# Designing a Minibinder Against Ribosomal Protein bL25

The target was bL25, a protein of the large ribosomal subunit, from Bacillota. Its binding site lay mainly on strands and loops, where the nonpolar side chains of M118, L146, V149 and V172 sat among G147, the acidic D148 and D170, and the basic K180.

Target sequence: MFTLKVEKRENDSKGRQLRRQGIIPAVLYGKHLEESVSLQLPVQEAQKFLRTNFIGSKVELEIGKKKHLAILKEATYTPGVNKLEHLSFQALKAGEKVKSVAKVILSGKEKVKEGLVMQILDEISYIALPMDIVDRIEVNVEKLVLGDVITVADLEFVKNKSVEVQNALDTVVVTVTMPKKYVEETEETETAADEVALVGDTAEDEKAKEEASE

The binder was a 65-residue miniprotein that met this surface with two helices and an N-terminal loop.

Starting binder: GLDLSGFSREEKRRIFRVFDKNQKKHIRILEELARSGNKEAAEEYLEFYKEMHEAMYDFYKEEQQ

Structure prediction before any mutation:
């Protein structure tokens, strides 16, 4: 488990100044805390943490000589620039369930014969005790063939009684499709130049074809 | 388009059986891609879906011969 050394800060409007000095503001909150704790840490340490950890990762926050078990709840970035602005942590208490997410990681993609493995769902939302928190779920796709689909219902994680998955069971996680042969021409000219009707999903495709005929 | 020439007849039969079994899930994927605002992915998946149906039709028509 990653140990992240952080410092308390006064909760004021110094966030922009801190970031200019290479310091990332953060917060620690939780039901068993009387008040949220304003924190700060060097940007280099925050980036080092985020290289191997995700939203939903457990972390040990070292504040002075005290250690707090927490979960990374949010990492805020400046839109477009991808510059880290803020980290939010939720304190964990043994015996109390907490909401978390686990990143879906695909394995065995290289063993899929002809086909493109297309990931539809990036995260699984769930509720569990701190001891049962995971930050990633590996989904093996090596046996999938073209046209195969894996849903949330198909995952072993859903069958784990220690967790309560929050996603709808029929949510698609991954499929195997065929990469479109590169056409030097634009499909845009043929289908997207005007309006594109979703043929399979428009149940009245006979009527929609008459209106969507290019 | 879709090029299935690298598959044997038995492999194609399996592919089409799997695809047909997952019809509702494929439609679900199209809905999610459209809802997410990823128009390019939605259009590419729709084309895949249409081409698979065409290939499947041709395959089963040929099997009746």
């Amino acid at each position: 488990m990653f140990t992240l050394k952080v410092e308390k800060r006064e909760n004021d409007s110094k966030g922009r100044q801190l970031r200019r000095q290479g310091i990332i503001p953060a917060v620690l909150y939780g039901k068993h805390l009387e008040e949220s704790v304003s924190l700060q840490l060097p940007v280099q340490e925050a980036q080092k943490f985020l290289r191997t950890n995700f939203i939903g990762s457990k972390v040990e926050l070292e504040i002075g000589k005290k250690k707090h078990l927490a979960i990374l709840k949010e990492a805020t970035y400046t839109p477009g620039v991808n510059k880290l602005e803020h980290l939010s942590f939720q304190a964990l208490k043994a015996g109390e369930k907490v909401k978390s997410v686990a990143k879906v990681i695909l394995s065995g993609k290289e063993k899929v014969k002809e086909g493109l493995v297309m990931q539809i769902l990036d995260e699984i939302s769930y509720i569990a005790l701190p001891m049962d928190i995971v930050d990633r779920i590996e989904v093996n796709v090596e046996k999938l063939v073209l046209g195969d689909v894996i849903t949330v219902a198909d995952l072993e994680f859903v069958k784990n009684k220690s967790v309560e998955v929050q996603n709808a069971l029929d949510t698609v996680v991954v499929t195997v499709t065929m990469p479109k042969k590169y056409v030097e021409e634009t499909e845009e000219t043929e289908t997207a130049a005007d309006e594109v009707a979703l043929v399979g999903d428009t149940a009245e495709d006979e009527k929609a074809k008459e209106e969507a005929s290019e | 388009g879709l090029d299935l020439s690298g598959f044997s007849r038995e492999e194609k039969r399996r592919i089409f059986r799997v695809f047909d079994k997952n019809q509702k899930k494929h439609i679900r994927i199209l809905e999610e891609l459209a809802r997410s605002g990823n128009k390019e992915a939605a259009e590419e998946y729709l084309e895949f879906y249409k081409e698979m149906h065409e290939a499947m039709y041709d395959f089963y028509k040929e099997e009746q011969q």

Every structure and outcome here came from computational prediction rather than laboratory measurement. Each round made one swap in the working design, the best binder up to that point, and was judged against it.

## Round 1: K to W at position 50

Replacing K with W at position 50 left predicted binding about the same. This helix 2 position made no consistent contact with the target as either residue, so the large aromatic ring apparently had nothing to bury itself against. K50 stayed.

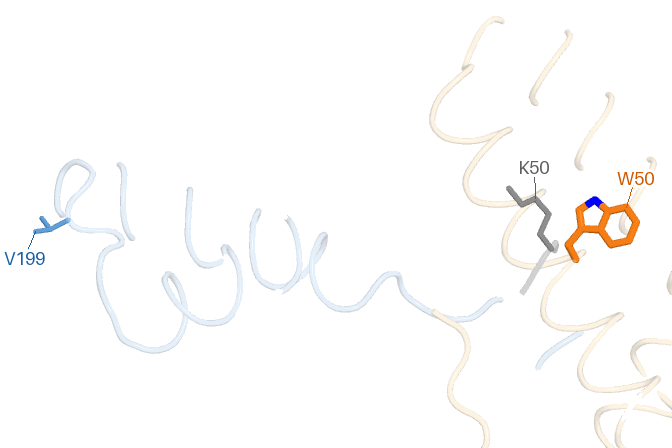
K to W at position 50 near target V199, with the old side chain in gray, the new one in orange and target residues in blue. The close-ups each come from a single predicted structure, whose polar contacts are dashed; the discussion ignores those that don't recur across predictions.

## Round 2: F to Y at position 7

With Y in place of F at position 7, the design performed about equally in silico. The loop residue still rested against target E114, and its new hydroxyl allowed a hydrogen bond there. However, the binder shifted and its I15 lost contact with target L146. Gain and loss may have canceled, and F7 was retained.

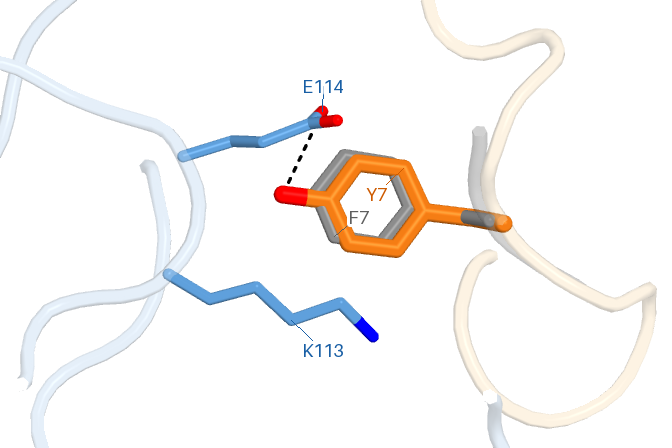
F to Y at position 7 beside target K113 and E114, with the old binder laid onto the new pose.

## Round 3: N to A at position 22

The swap of N to A at position 22 came out behind in the prediction. From helix 1, N22 had hydrogen-bonded to the backbone of target G147 and touched V149. Alanine has no amide to make that bond, and the variant could not be placed with confidence. N22 probably helped locate the helix, and it was kept.

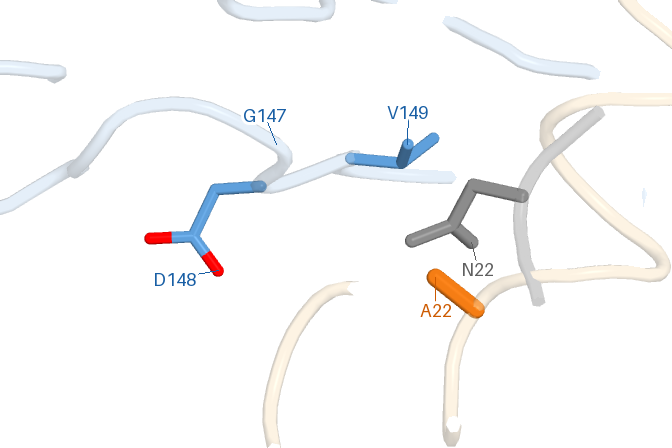
N to A at position 22, with target G147, D148 and V149.

## Round 4: S to A at position 36

Changing S to A at position 36 was computed to be roughly neutral. Neither side chain engaged the target steadily from this spot on helix 1, so removing the hydroxyl cost no interface bond. The working design was unchanged.

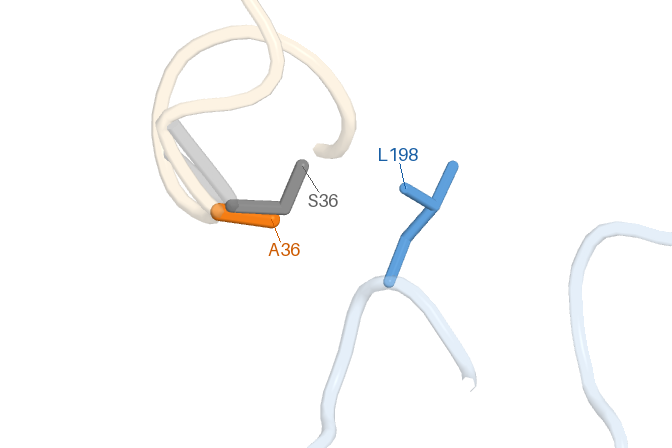
S to A at position 36 near target L198, with the old binder laid onto the new pose.

## Round 5: E to Q at position 32

Predicted binding was far stronger after E became Q at position 32. E32, on helix 1, had lacked a stable partner. Q32 settled against target I120, T171 and V172 and hydrogen-bonded to the V172 backbone. Binder R28 also gained a hydrogen bond to target T171, while binder Y45 lost its bond to target T175.

Glutamine is about the size of glutamate but is uncharged and can donate hydrogen bonds. That likely suited a partly nonpolar patch close to the target's acidic D170. This variant became the working design.

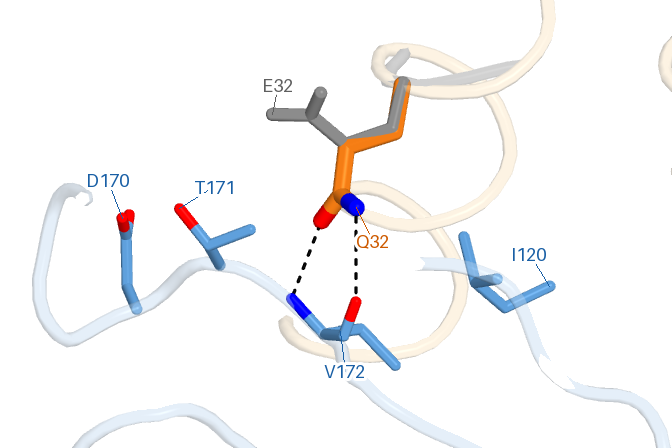
E to Q at position 32 among target I120, D170, T171 and V172, with the old binder laid onto the new pose.

## Round 6: E to P at position 47

The variant with E changed to P at position 47 underperformed by a wide margin in silico. E47 had formed a salt bridge with target K180, and with proline no reliable binding arrangement emerged. Proline removes the charge and also lacks the backbone NH that a helix needs, so distortion of helix 2 may have mattered more than the missing bridge. The swap was dropped.

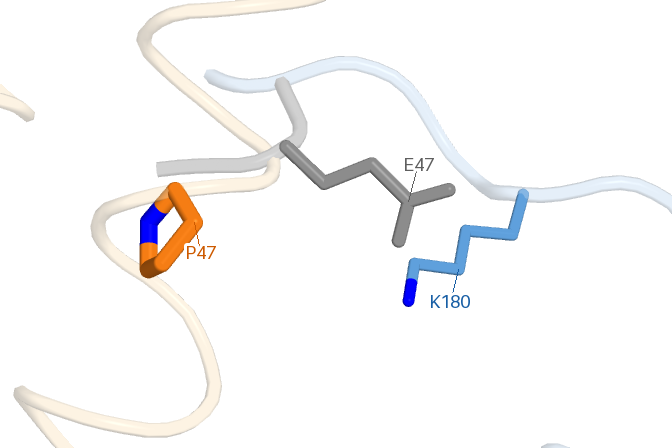
E to P at position 47 near target K180, with the variant laid onto the earlier design's pose.

## Round 7: L to A at position 33

Shortening L to A at position 33 was expected to reduce affinity greatly. L33 had reached from helix 1 to target M118, pairing two nonpolar side chains, whereas the alanine variant's position on the target was uncertain. A methyl group was probably too short to preserve that packing. L33 remained.

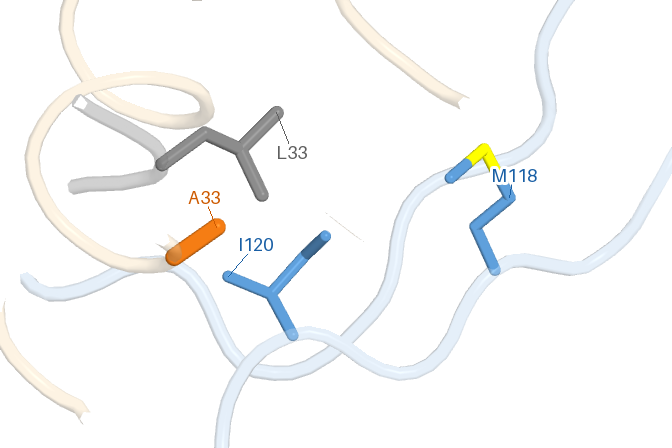
L to A at position 33, with target M118 and I120.

## Round 8: Q to W at position 32

Exchanging Q for W at position 32 weakened predicted binding. Tryptophan still touched target I120 but gave up T171 and V172, including the backbone hydrogen bond. The binder moved, breaking the hydrogen bonds from its N22 to G147 and its R28 to T171, and separating its L2 from target M178.

Binder R14 and I15 found target V145, and R14 bonded to the K143 backbone, but these gains evidently fell short. The ring seemed too bulky for the place glutamine had occupied, and Q32 stayed.

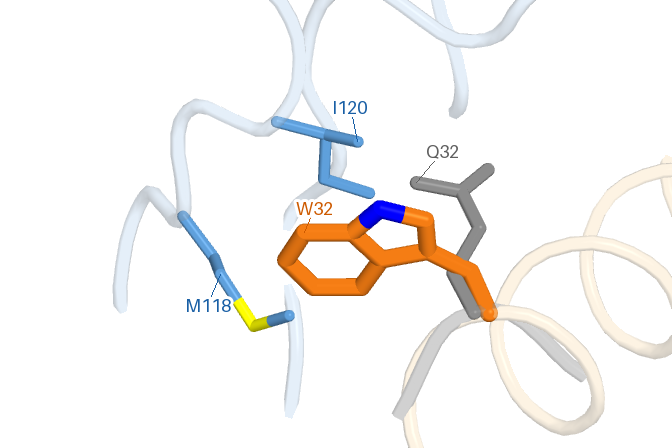
Q to W at position 32 beside target M118 and I120, with the old binder laid onto the new pose.

## Round 9: L to I at position 33

The swap of L to I at position 33 was computed to be unfavorable. Isoleucine only grazed target M118. Binder H26 gained contact with target V149, but the R28 hydrogen bond to T171 and the E47 salt bridge to K180 disappeared.

Isoleucine matches leucine in size but branches nearer the backbone. Together with the alanine result, this suggested that position 33 needed nonpolar bulk held far enough out to meet M118. Leucine was retained.

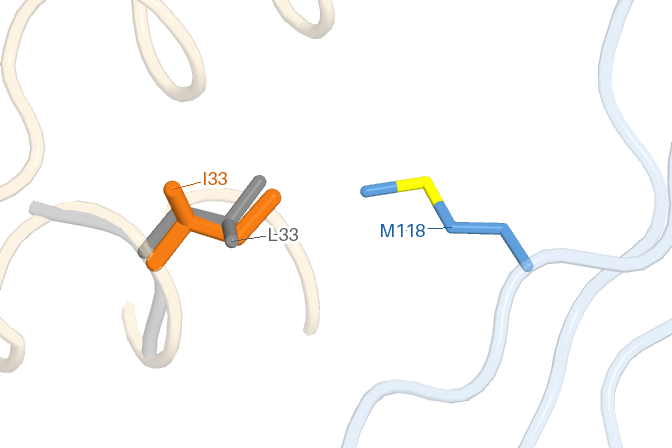
L to I at position 33 facing target M118, with the old binder laid onto the new pose.

## Round 10: G to W at position 1

Putting W in place of G at position 1 made little difference in the prediction. Glycine had only brushed target K181. W1 lay against target K180 and formed a backbone-to-backbone hydrogen bond with K181, which binder D3 now touched too. Meanwhile, binder E47 lost its salt bridge to K180, so the terminal loop may simply have traded one interaction for another. The swap was not adopted.

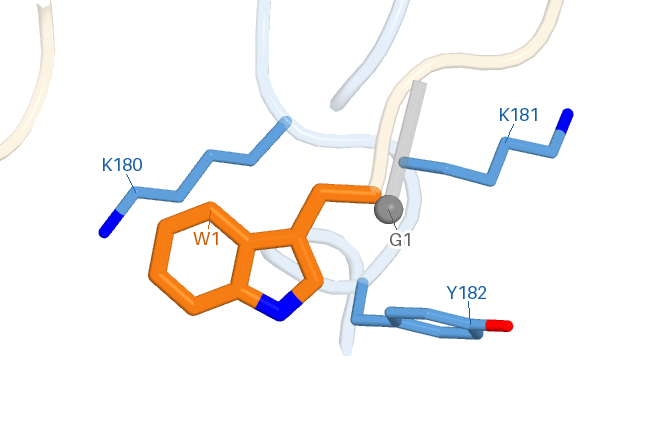
G to W at position 1, with target K180, K181 and Y182.

## Round 11: E to D at position 51

The design came out about level in silico when E became D at position 51. E51 had no lasting contact from helix 2, while the shorter aspartate formed a salt bridge with target K180. Such pairs often contribute little at a surface, where water competes for both charges, which may explain the result. E51 was kept.

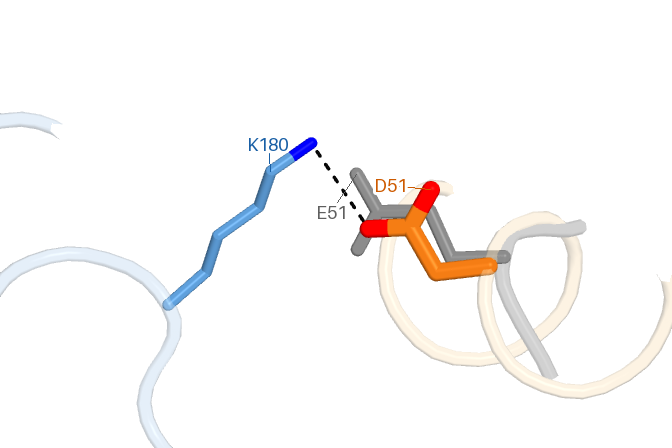
E to D at position 51 beside target K180.

## Round 12: G to K at position 6

Swapping G for K at position 6 had no clear effect on predicted affinity. This loop position stayed clear of the target before and after, leaving the added positive charge without a partner there. The working design kept its glycine.

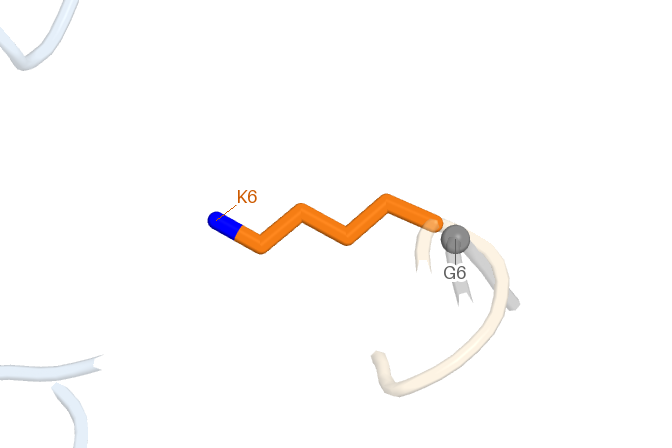
G to K at position 6, with no target residue close enough to be drawn.

## Round 13: F to D at position 7

The change from F to D at position 7 was also computed to be about neutral. It replaced a ring lying against target E114 with a negative charge near that glutamate. The binder shifted, and its R28 lost the hydrogen bond to target T171. These contacts would suggest a penalty and did not explain the outcome. Since Y had been tolerated too, the position appeared permissive. F7 stayed.

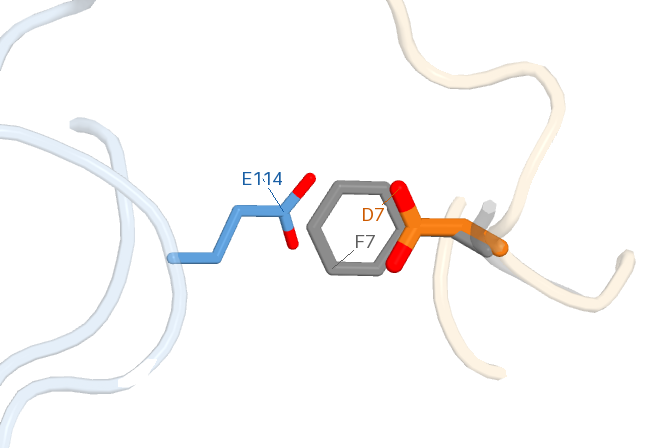
F to D at position 7 near target E114, with the old binder laid onto the new pose.

## Round 14: K to I at position 25

Replacing K with I at position 25 put the design far behind in the prediction. K25 had stretched across target V149 and T151, but isoleucine reached only V149. Other helix 1 contacts went as well: V18 with target V145, N22 with V149, and the hydrogen bond from H26 to the G147 backbone.

Lysine's long, flexible chain can cover nonpolar surface while presenting a positive tip, here in the neighborhood of target D154. A short, branched residue presumably could not do both jobs. K25 was retained.

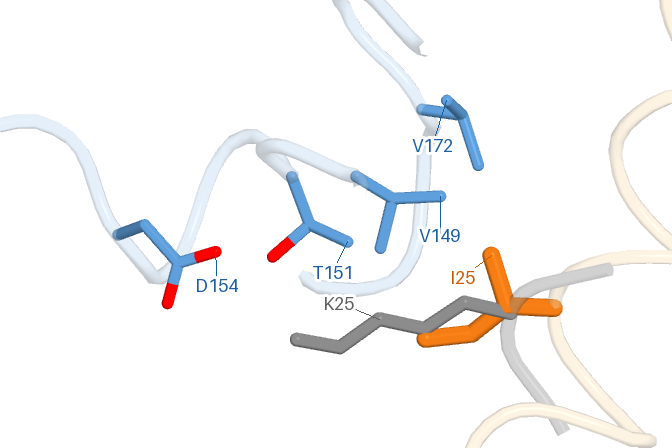
K to I at position 25, with target V149, T151, D154 and V172.

## Round 15: I to A at position 29

The variant with I trimmed to A at position 29 outperformed the working design in silico. I29 had touched target I120, V149, V172 and T175, whereas alanine kept only V172, and binder H26 gained contact with V149. Isoleucine may have crowded this part of the interface, with the smaller residue letting helix 1 sit more comfortably. Alanine also favors helical structure. A29 was carried forward alongside Q32.

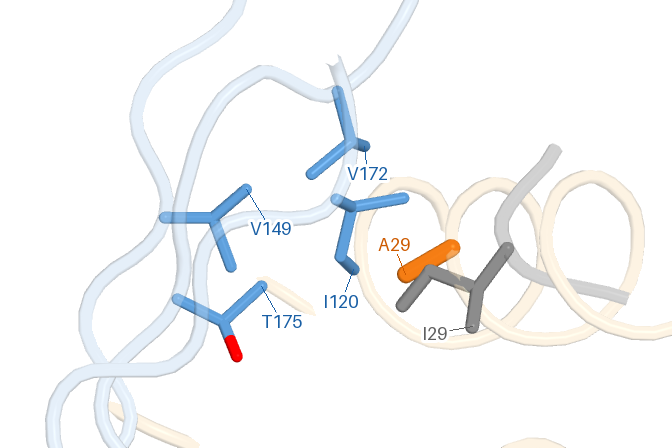
I to A at position 29 among target I120, V149, V172 and T175.

## Round 16: D to F at position 3

Predicted binding was much weaker with F instead of D at position 3. By this stage, D3 rested against target K181, and the phenylalanine variant yielded no trustworthy placement. A large nonpolar ring may have disturbed the terminal loop or its fit near the lysine, although the loss of so modest a contact did not account for the size of the drop. D3 stayed.

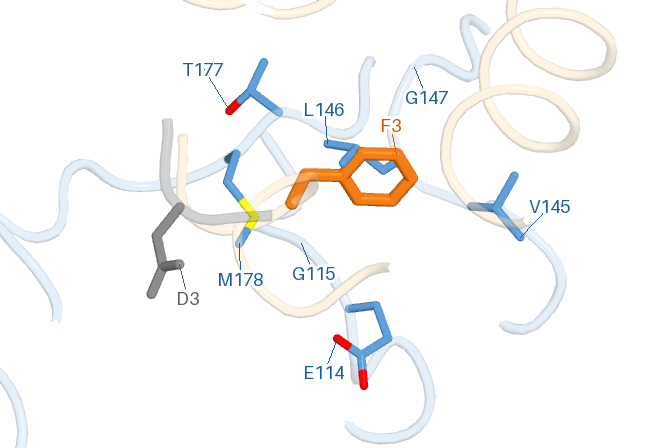
D to F at position 3, with the variant laid onto the earlier design's pose and target residues including E114, L146, T177 and M178.

## Round 17: Y to Q at position 45

Changing Y to Q at position 45 left the design on a par with the working design in silico. From helix 2, Y45 had covered target M118, T175 and T177, while glutamine only skimmed the threonines. The binder shifted and its E47 lost the salt bridge to target K180. Why these losses cost so little was unclear, but the ring appeared dispensable. The swap was not kept.

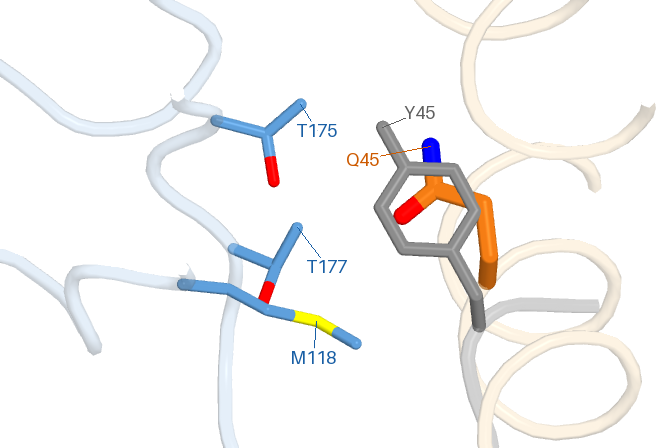
Y to Q at position 45, with target M118, T175 and T177.

## Round 18: H to N at position 53

The swap of H to N at position 53 was expected to enhance affinity. Neither residue held a contact with the target, but the binder adopted a shifted pose. Its F7 met target L146 and its F19 met G147, while its M52 left L146. The benefit was therefore probably indirect, perhaps arising from a change in how helix 2 sat against the rest of the binder. N53 was adopted.

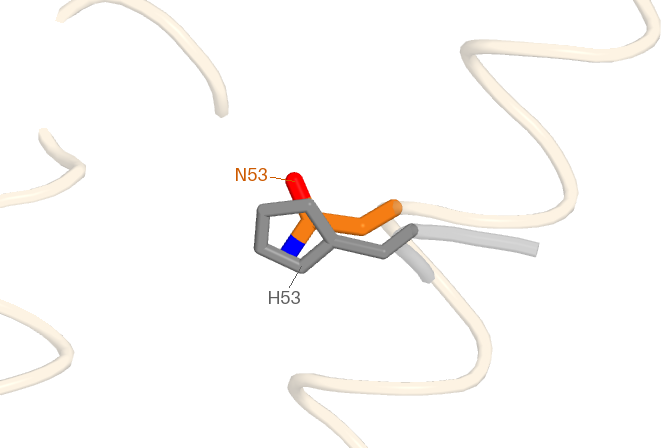
H to N at position 53, with no target residue close enough to be drawn.

## The final design

The best design combined three swaps: E to Q at position 32, I to A at position 29 and H to N at position 53. It came out far ahead of the starting binder in the prediction, and its interface was modelled with confidence.

Final binder: GLDLSGFSREEKRRIFRVFDKNQKKHIRALEQLARSGNKEAAEEYLEFYKEMNEAMYDFYKEEQQ

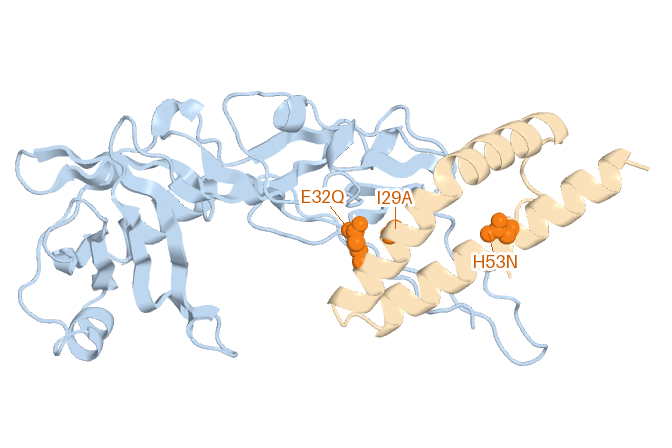
The final complex, with the target in pale blue, the binder in pale orange and the side chains that differ from the start as orange spheres.

## What this target wants from a binder

The predictions favored an interface carried mainly by helix 1. They called for an amide at position 22 to bond with the target's G147 backbone, and a long, positive side chain at 25 to cross V149 and T151 and pair with D154. Farther along, they preferred a small residue at 29 against V172, a neutral glutamine at 32 to bond with the V172 backbone, and leucine at 33 to reach M118.

In the final model, binder H26 also bonded to the G147 backbone, R28 paired with target D170, and I15 and F48 covered target L146, though none of these was swapped. Away from the target, asparagine was favored over histidine at position 53.

The predictions argued against charge or a bulky ring at 32, shorter or β-branched substitutes at 25 and 33, alanine at 22, proline within helix 2 at 47, and phenylalanine at 3. Binder positions 1, 6, 7, 36, 45, 50 and 51 tolerated the swaps tried without benefiting. Overall, a comfortable fit of helix 1 with well-placed backbone hydrogen bonds appeared to matter more to predicted binding than extra bulk or an added surface salt bridge.